# Designing a nanobody against a DUF5329 protein

The binder covers a helical face, with neighbouring loops and strands, of a DUF5329 domain-containing protein from Pseudomonadota. Every structure here is predicted, and every outcome is inferred from those predictions rather than measured.

Target: MRRVVAVLSSCCALAQAAPPPAPVQAEIDALLAGLQASGCEFQRNGRWHAGAEAVAHLQKKRDYLENRDAIRSTEDFIGLAASESSMSSQPYRVRCAGAEPVDSRAWLLQRLQELRRKKP

Starting nanobody: QVQLQESGGGLVQAGGSLRLSCAASGSINSALGVGWYRQAPGKQRELVAHSGSSGYTNYADSVKGRFTISRDNAKNTVYLQMNSLKPEDTAVYYCNAGYVSDGGTITEYWGQGTQVTVSS

The two are predicted to dock like this:
């Protein structure tokens, strides 16, 4: 009896928004994987974080935004999730060895251009 | 913890305009995102317009060029300017605000909704 109630609840929850198109999801996944693998650091709220910690945080913002249908393009992800802290209103920054820190928005847009150049 | 209250709905002739307001009891400046959603009878709630903390906005295709989301952070108020209204825009309109903590916890709030009815 209790198991039947759980099934009905799952049906209602599945009526939420569809995920972004598969190519957009793949681009966002590639950007996040690239950030994690880059060896660069990510500044959020005055602190520098390693790539894995940065990706974990950005993925939580992504999940919220996707559940609200706010991400329909890779640029939406960059603009809404990965450009600045909502808490502090400060831009996120990326620092890689041998280079000056840059805004996360610019860094990710450049990575997106590179990713798109590799596609057939 | 954050209360959202919509106002400005009503009955309007097709081609007319309305401006919705969403008054928040807390800061919208620190929100991960604020947005307007709508639900017509028998339909799923859908995104209308979303504004991120960076000022990045996106819109449902059905409202692009007709609706404009904006905010006044000093008044903790989000607006939806709706122009060139169509009968298809008839729905209950809801305000949403989402927040992310430094640790990545997502909290979101919904208003009670305001009815918009567009007569042909």
């Amino acid at each position: 009896m209790r198991r039947v109630v759980a099934v009905l609840s799952s049906c209602c929850a599945l009526a939420q928004a569809a995920p972004p198109p598969a190519p957009v999801q793949a681009e966002i996944d590639a950007l996040l994987a690239g950030l994690q693998a880059s060896g660069c650091e990510f500044q959020r709220n005055g602190r520098w974080h390693a790539g894995a910690e940065a990706v974990a945080h950005l993925q939580k913002k992504r999940d919220y935004l996707e559940n609200r249908d706010a991400i329909r393009s890779t640029e939406d992800f960059i603009g809404l999730a990965a450009s600045e802290s909502s808490m502090s209103s400060q831009p996120y920054r990326v620092r890689c060895a041998g280079a000056e820190p840059v805004d996360s928005r610019a860094w990710l847009l450049q990575r997106l251009q590179e990713l798109r150049r590799k596609k057939p | 913890q954050v209360q959202l209250q919509e106002s400005g709905g009503g009955l309007v002739q097709a081609g007319g305009s309305l401006r919705l307001s969403c008054a928040a009891s807390g800061s919208i400046n620190s929100a991960l995102g604020v947005g307007w959603y709508r639900q017509a009878p028998g339909k799923q709630r859908e995104l209308v317009a979303h504004s991120g903390s960076s000022g990045y906005t996106n819109y449902a295709d059905s409202v692009k060029g007709r609706f404009t989301i904006s905010r006044d952070n000093a008044k903790n108020t989000v607006y939806l300017q709706m122009n060139s209204l169509k009968p298809e825009d008839t729905a209950v309109y809801y305000c949403n605000a989402g927040y992310v903590s430094d640790g990545g916890t997502i909290t979101e709030y919904w208003g009670q909704g305001t009815q918009v009815t567009v007569s042909s």

Numbering is sequential along each chain, not an antibody scheme. Residues belong to the binder unless marked as the target's. Each trial modifies, and is compared with, the best design so far.

## Trial 1

Problem: What follows from L32Y in CDR1 with S54T in CDR2?

Solution: The modelled interface deteriorates sharply. Originally, Leu32 packs against target Lys61 and Tyr64, and Ser54 hydrogen-bonds to target Gly79 and Glu84. The variant cannot be placed reliably, so either substitution could be responsible.

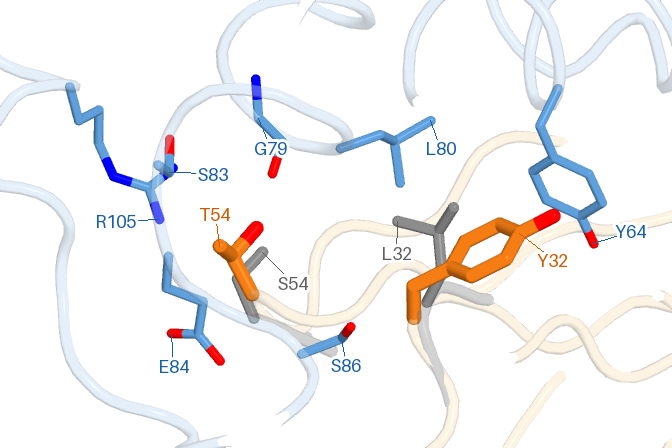
L32Y and S54T overlaid on the earlier pose near target Tyr64, Gly79 and Glu84, with old side chains gray, new ones orange and target residues blue. In every panel, a dashed line is a polar contact in that particular model; the discussion ignores those that don't recur across predictions.

## Trial 2

Problem: How do L32K and G33I, both in CDR1, fare?

Solution: They rank far lower, with no dependable pose. Lysine may be repelled by target Lys61, or isoleucine may crowd target Tyr64, which Gly33 only grazes.

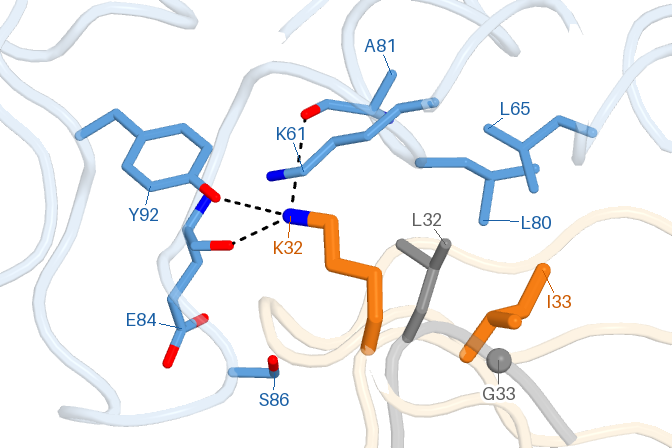
L32K and G33I near target Lys61, Leu65 and Leu80.

## Trial 3

Problem: What do V100L and E108T do in CDR3?

Solution: Computed binding goes down. Leu100 adds packing against target His57, but Thr108 offers target Arg68 only a hydrogen bond where glutamate made a salt bridge. Salt bridges from Asp61 to target Arg72 and Asp102 to target Arg47 also vanish, plausibly outweighing the gain.

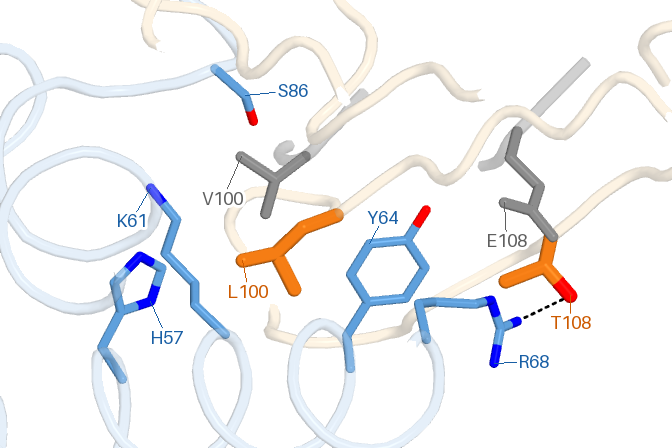
V100L and E108T near target His57, Lys61 and Arg68.

## Trial 4

Problem: What about S53T in CDR2 with G98I in CDR3?

Solution: The variant is predicted to bind far worse, and its placement is uncertain. Before the change, Ser53 rests on target Ser86 and the Gly98 backbone hydrogen-bonds to target Tyr64, an approach isoleucine might obstruct.

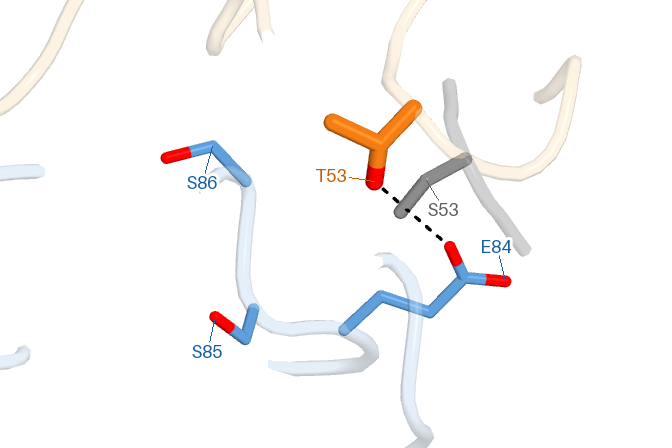
S53T near target Glu84, Ser85 and Ser86.

## Trial 5

Problem: How does G52T in CDR2 work with D102Y in CDR3?

Solution: The modelled interface improves. Tyr102 gives up aspartate's salt bridges to target Arg44 and Arg47, but keeps the backbone hydrogen bond to the former and both packs against and hydrogen-bonds to the latter. Thr52 just brushes target Leu65. The pose shifts, bringing Leu32 onto target Ser86, so the gain may be distributed. Both substitutions are carried forward.

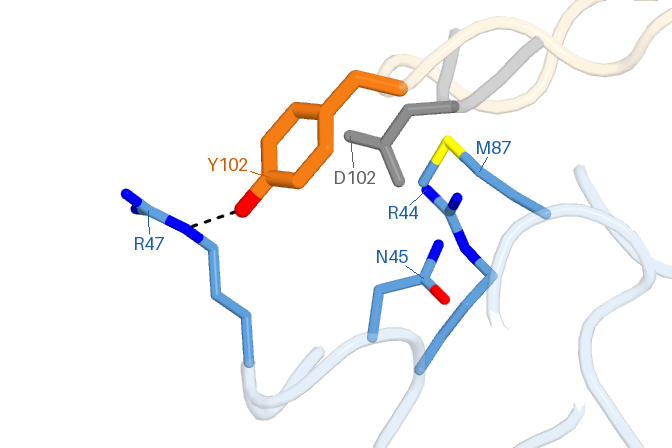
D102Y near target Arg44, Asn45 and Arg47.

## Trial 6

Problem: What comes of G33L in CDR1 with G104D in CDR3?

Solution: The design ranks lower. Leu33 packs against target Tyr64 and Leu65, and Asp104 forms a salt bridge with target Arg44. However, the glycines' backbone hydrogen bonds to target Tyr64 and His57 disappear, as do those from His50 to target Tyr64 and Tyr37 to target Arg68. The new contacts apparently cannot compensate.

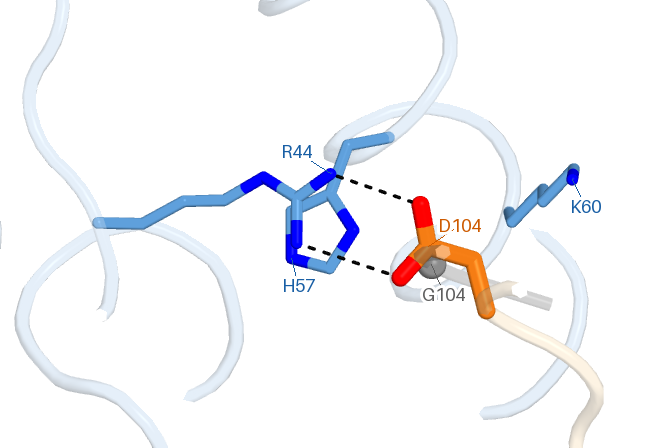
G104D near target Arg44, His57 and Lys60.

## Trial 7

Problem: How do H50A and S54A affect CDR2?

Solution: Computed binding goes down. Ala50 still touches target Arg68 but loses histidine's hydrogen bond and packing with target Tyr64. Ser54 is marginal in this pose, making the missing histidine the likelier cause.

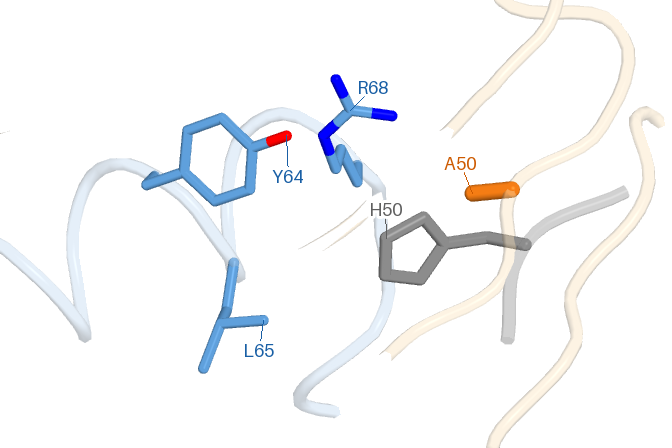
H50A near target Tyr64, Leu65 and Arg68.

## Trial 8

Problem: What happens with G103E and G104D in CDR3?

Solution: The modelled interface deteriorates. Glu103 finds no lasting partner, while Asp104 makes a salt bridge with target Arg44 and hydrogen bonds with target His57 and Lys60. Framework Gln44 leaves target Ala15, but the contacts do not clearly explain the decline.

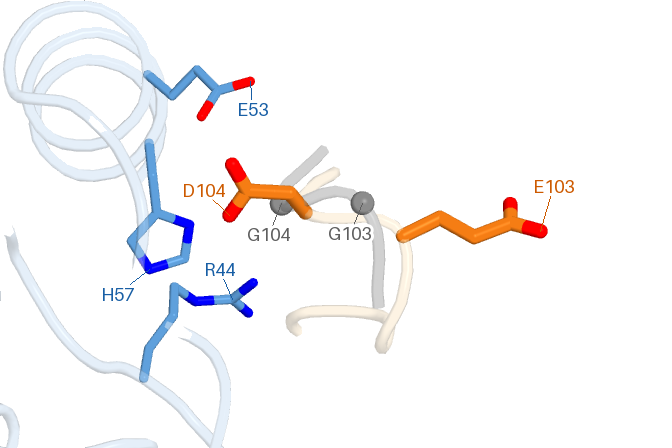
G103E and G104D near target Arg44, Glu53 and His57.

## Trial 9

Problem: How does L32Y in CDR1 combine with G98I in CDR3?

Solution: The pair ranks far lower and yields no trustworthy pose. Leu32 and Gly98 both border target Tyr64, where the replacements may fit poorly. Neither is tested alone.

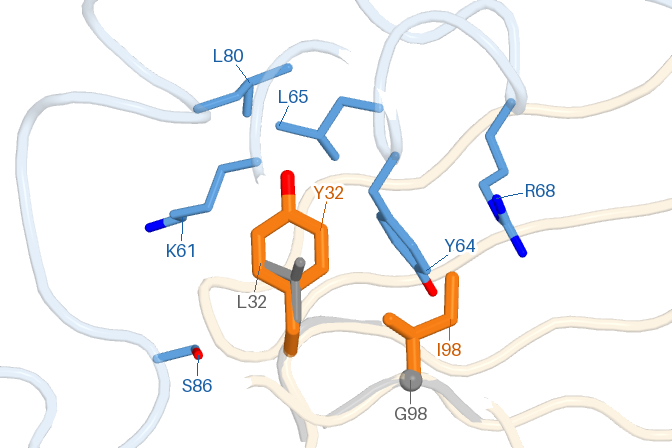
L32Y and G98I overlaid on the earlier pose near target Lys61, Tyr64 and Leu65.

## Trial 10

Problem: What do N29S and L32V do in CDR1?

Solution: Computed binding goes down steeply, leaving the pose unresolved. Asn29 only skims target Ser86, so the likelier problem is that valine is too short to span target Lys61, Tyr64 and Ser86 as leucine does.

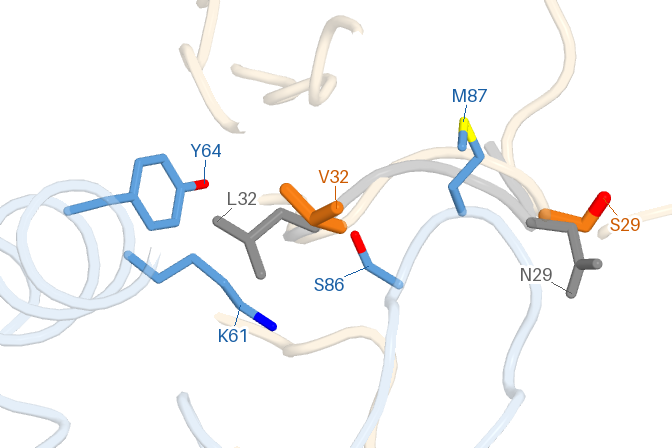
N29S and L32V overlaid on the earlier pose near target Lys61, Tyr64 and Ser86.

## Trial 11

Problem: What follows from S53F in CDR2 with G103S in CDR3?

Solution: This design is predicted to bind better. Phe53 keeps serine's contact with target Ser86 and extends onto target Glu84, while Tyr56 gains a hydrogen bond to target Arg72. Ser103, like glycine, hardly reaches target Arg44, so the ring's broader coverage plausibly helps. Both substitutions stay.

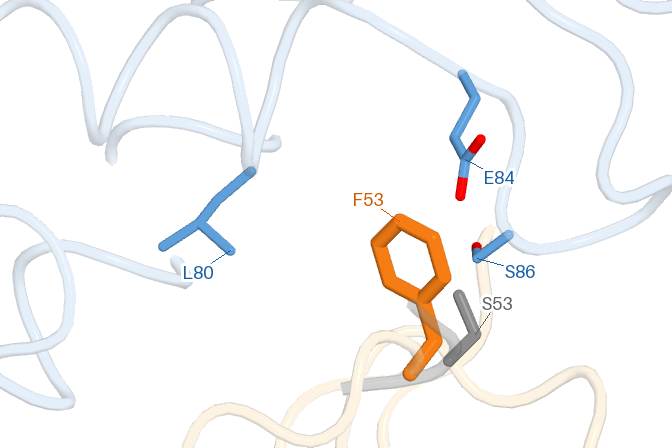
S53F near target Leu80, Glu84 and Ser86.

## Trial 12

Problem: How do S30T in CDR1 and S101F in CDR3 fare?

Solution: The ranking is about level. Both positions remain peripheral, near target Met87, and Tyr102 trades packing on target Arg47 for target Asn45. Neither substitution is kept.

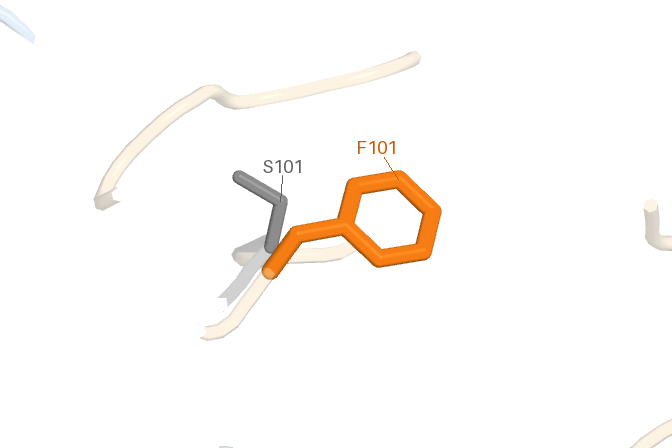
S101F, with no target residue close enough to draw.

## Trial 13

Problem: What about A31R in CDR1 with G104Y in CDR3?

Solution: The modelled interface deteriorates greatly, and the nanobody adopts a different pose. Ala31's slight contact with target Ser86 and Gly104's backbone hydrogen bond to target His57 are gone, and neither replacement engages steadily. Their bulk may not fit the previous arrangement.

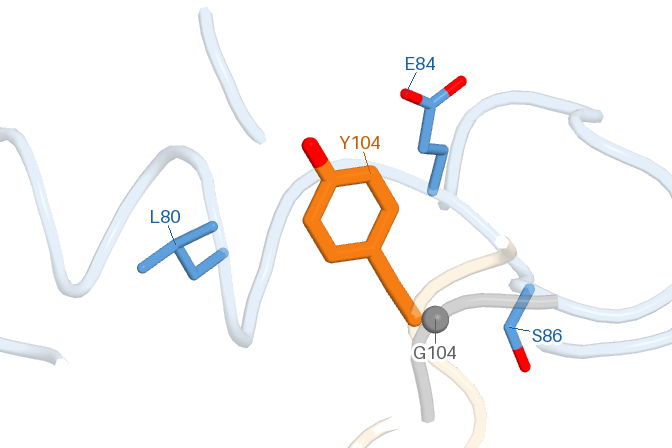
G104Y, with the old binder overlaid on the new pose, near target Leu80, Glu84 and Ser86.

## Trial 14

Problem: What do S103R and G104S do in CDR3?

Solution: Computed binding is essentially unchanged. Arg103 stays peripheral, while Ser104 hydrogen-bonds to target His57 and Lys60. Tyr102 loses its hold on target Arg47, perhaps cancelling any gain. The pair is not kept.

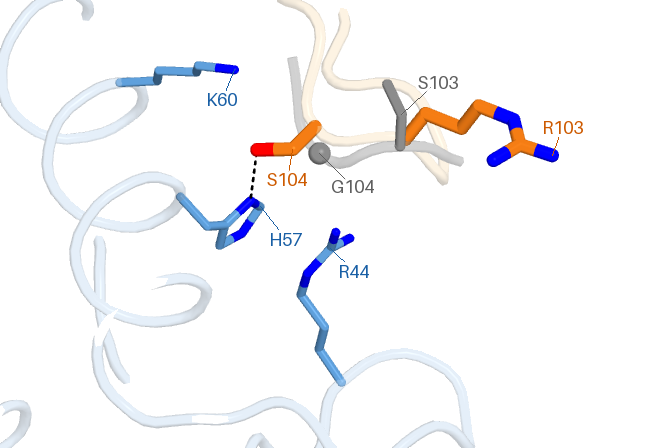
S103R and G104S near target Arg44, His57 and Lys60.

## Trial 15

Problem: How does L32F in CDR1 work with S101T in CDR3?

Solution: The design ranks higher. Phe32 retains leucine's contacts with target Lys61, Tyr64 and Ser86 and adds target Leu65, while Thr101 remains marginal. This suggests a largely nonpolar site that suits a ring, though perhaps not tyrosine's hydroxyl. Both substitutions are carried forward, despite Tyr56 losing its hydrogen bond to target Arg72.

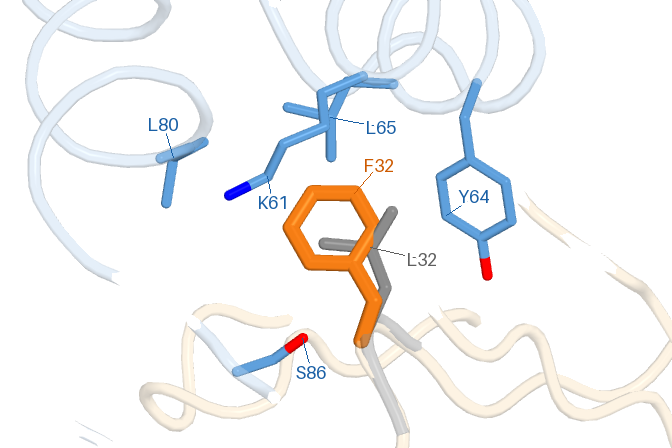
L32F near target Lys61, Tyr64, Leu65 and Ser86.

## Trial 16

Problem: What comes of V34I in CDR1 with I106L in CDR3?

Solution: The variant is predicted to bind far worse, without a reliable pose. Val34 scarcely meets target Tyr64, whereas Ile106 packs against it and target Lys61. Isoleucine's branching may matter, although V34I could also disturb the fold.

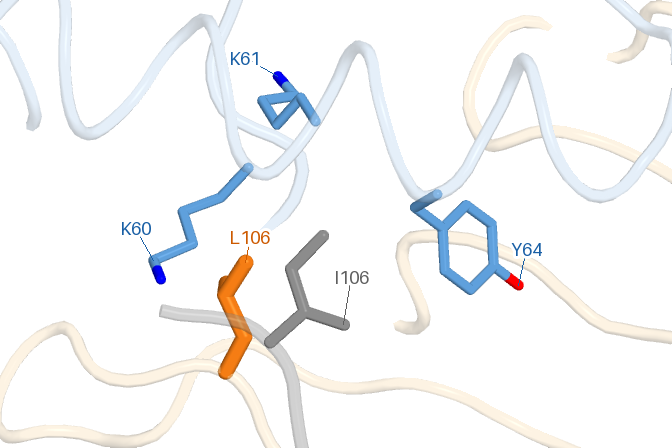
I106L overlaid on the earlier pose near target Lys60, Lys61 and Tyr64.

## Trial 17

Problem: What happens with Y102D and I106L in CDR3?

Solution: Computed binding goes down sharply. Asp102 loses tyrosine's hydrogen bonds to target Arg44 and Arg47 without recovering the original salt bridges. Leu106 keeps target Tyr64 but loses target Lys61, and framework contacts with target Leu14 and Ala15 fall away. Both substitutions may contribute.

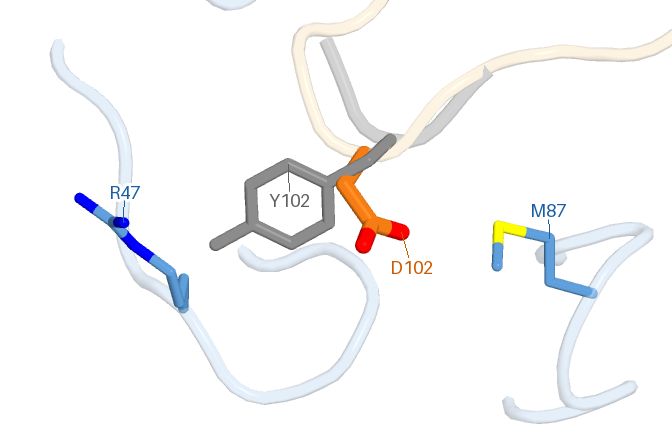
Y102D near target Arg47 and Met87.

## The final design

The best design comes from trial 15 and carries L32F, G52T, S53F, S101T, D102Y and G103S. It ranks far higher than the start, with a confidently predicted interface.

Final nanobody: QVQLQESGGGLVQAGGSLRLSCAASGSINSAFGVGWYRQAPGKQRELVAHSTFSGYTNYADSVKGRFTISRDNAKNTVYLQMNSLKPEDTAVYYCNAGYVTYSGTITEYWGQGTQVTVSS

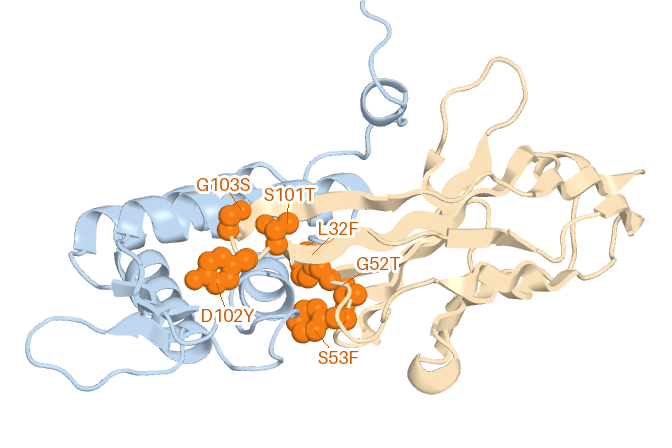
The final complex, with the target pale blue, the binder pale orange and side chains that differ from the start as orange spheres.

## What this target wants

Substitutions were tested in pairs, so individual preferences are inferences. The predictions favor surrounding target Tyr64 with nonpolar Phe32 and Ile106, hydrogen-bonding His50 and acidic Glu108, which also forms a salt bridge with target Arg68. They favor aromatic rings at 53, against target Glu84 and Ser86, and at 102, beside target Arg44 and Arg47. Framework Tyr37, Gln44, Arg45 and Trp110 cover target Leu14.

The predictions also favor keeping glycine at 33 and 98, and a small, uncharged residue at 104. Positions 30, 101 and 103 appear more tolerant. Choices to avoid include tyrosine, lysine or valine at 32, alanine at 50 and leucine at 106. Acids added to CDR3 bring no predicted benefit here, even when they form a salt bridge.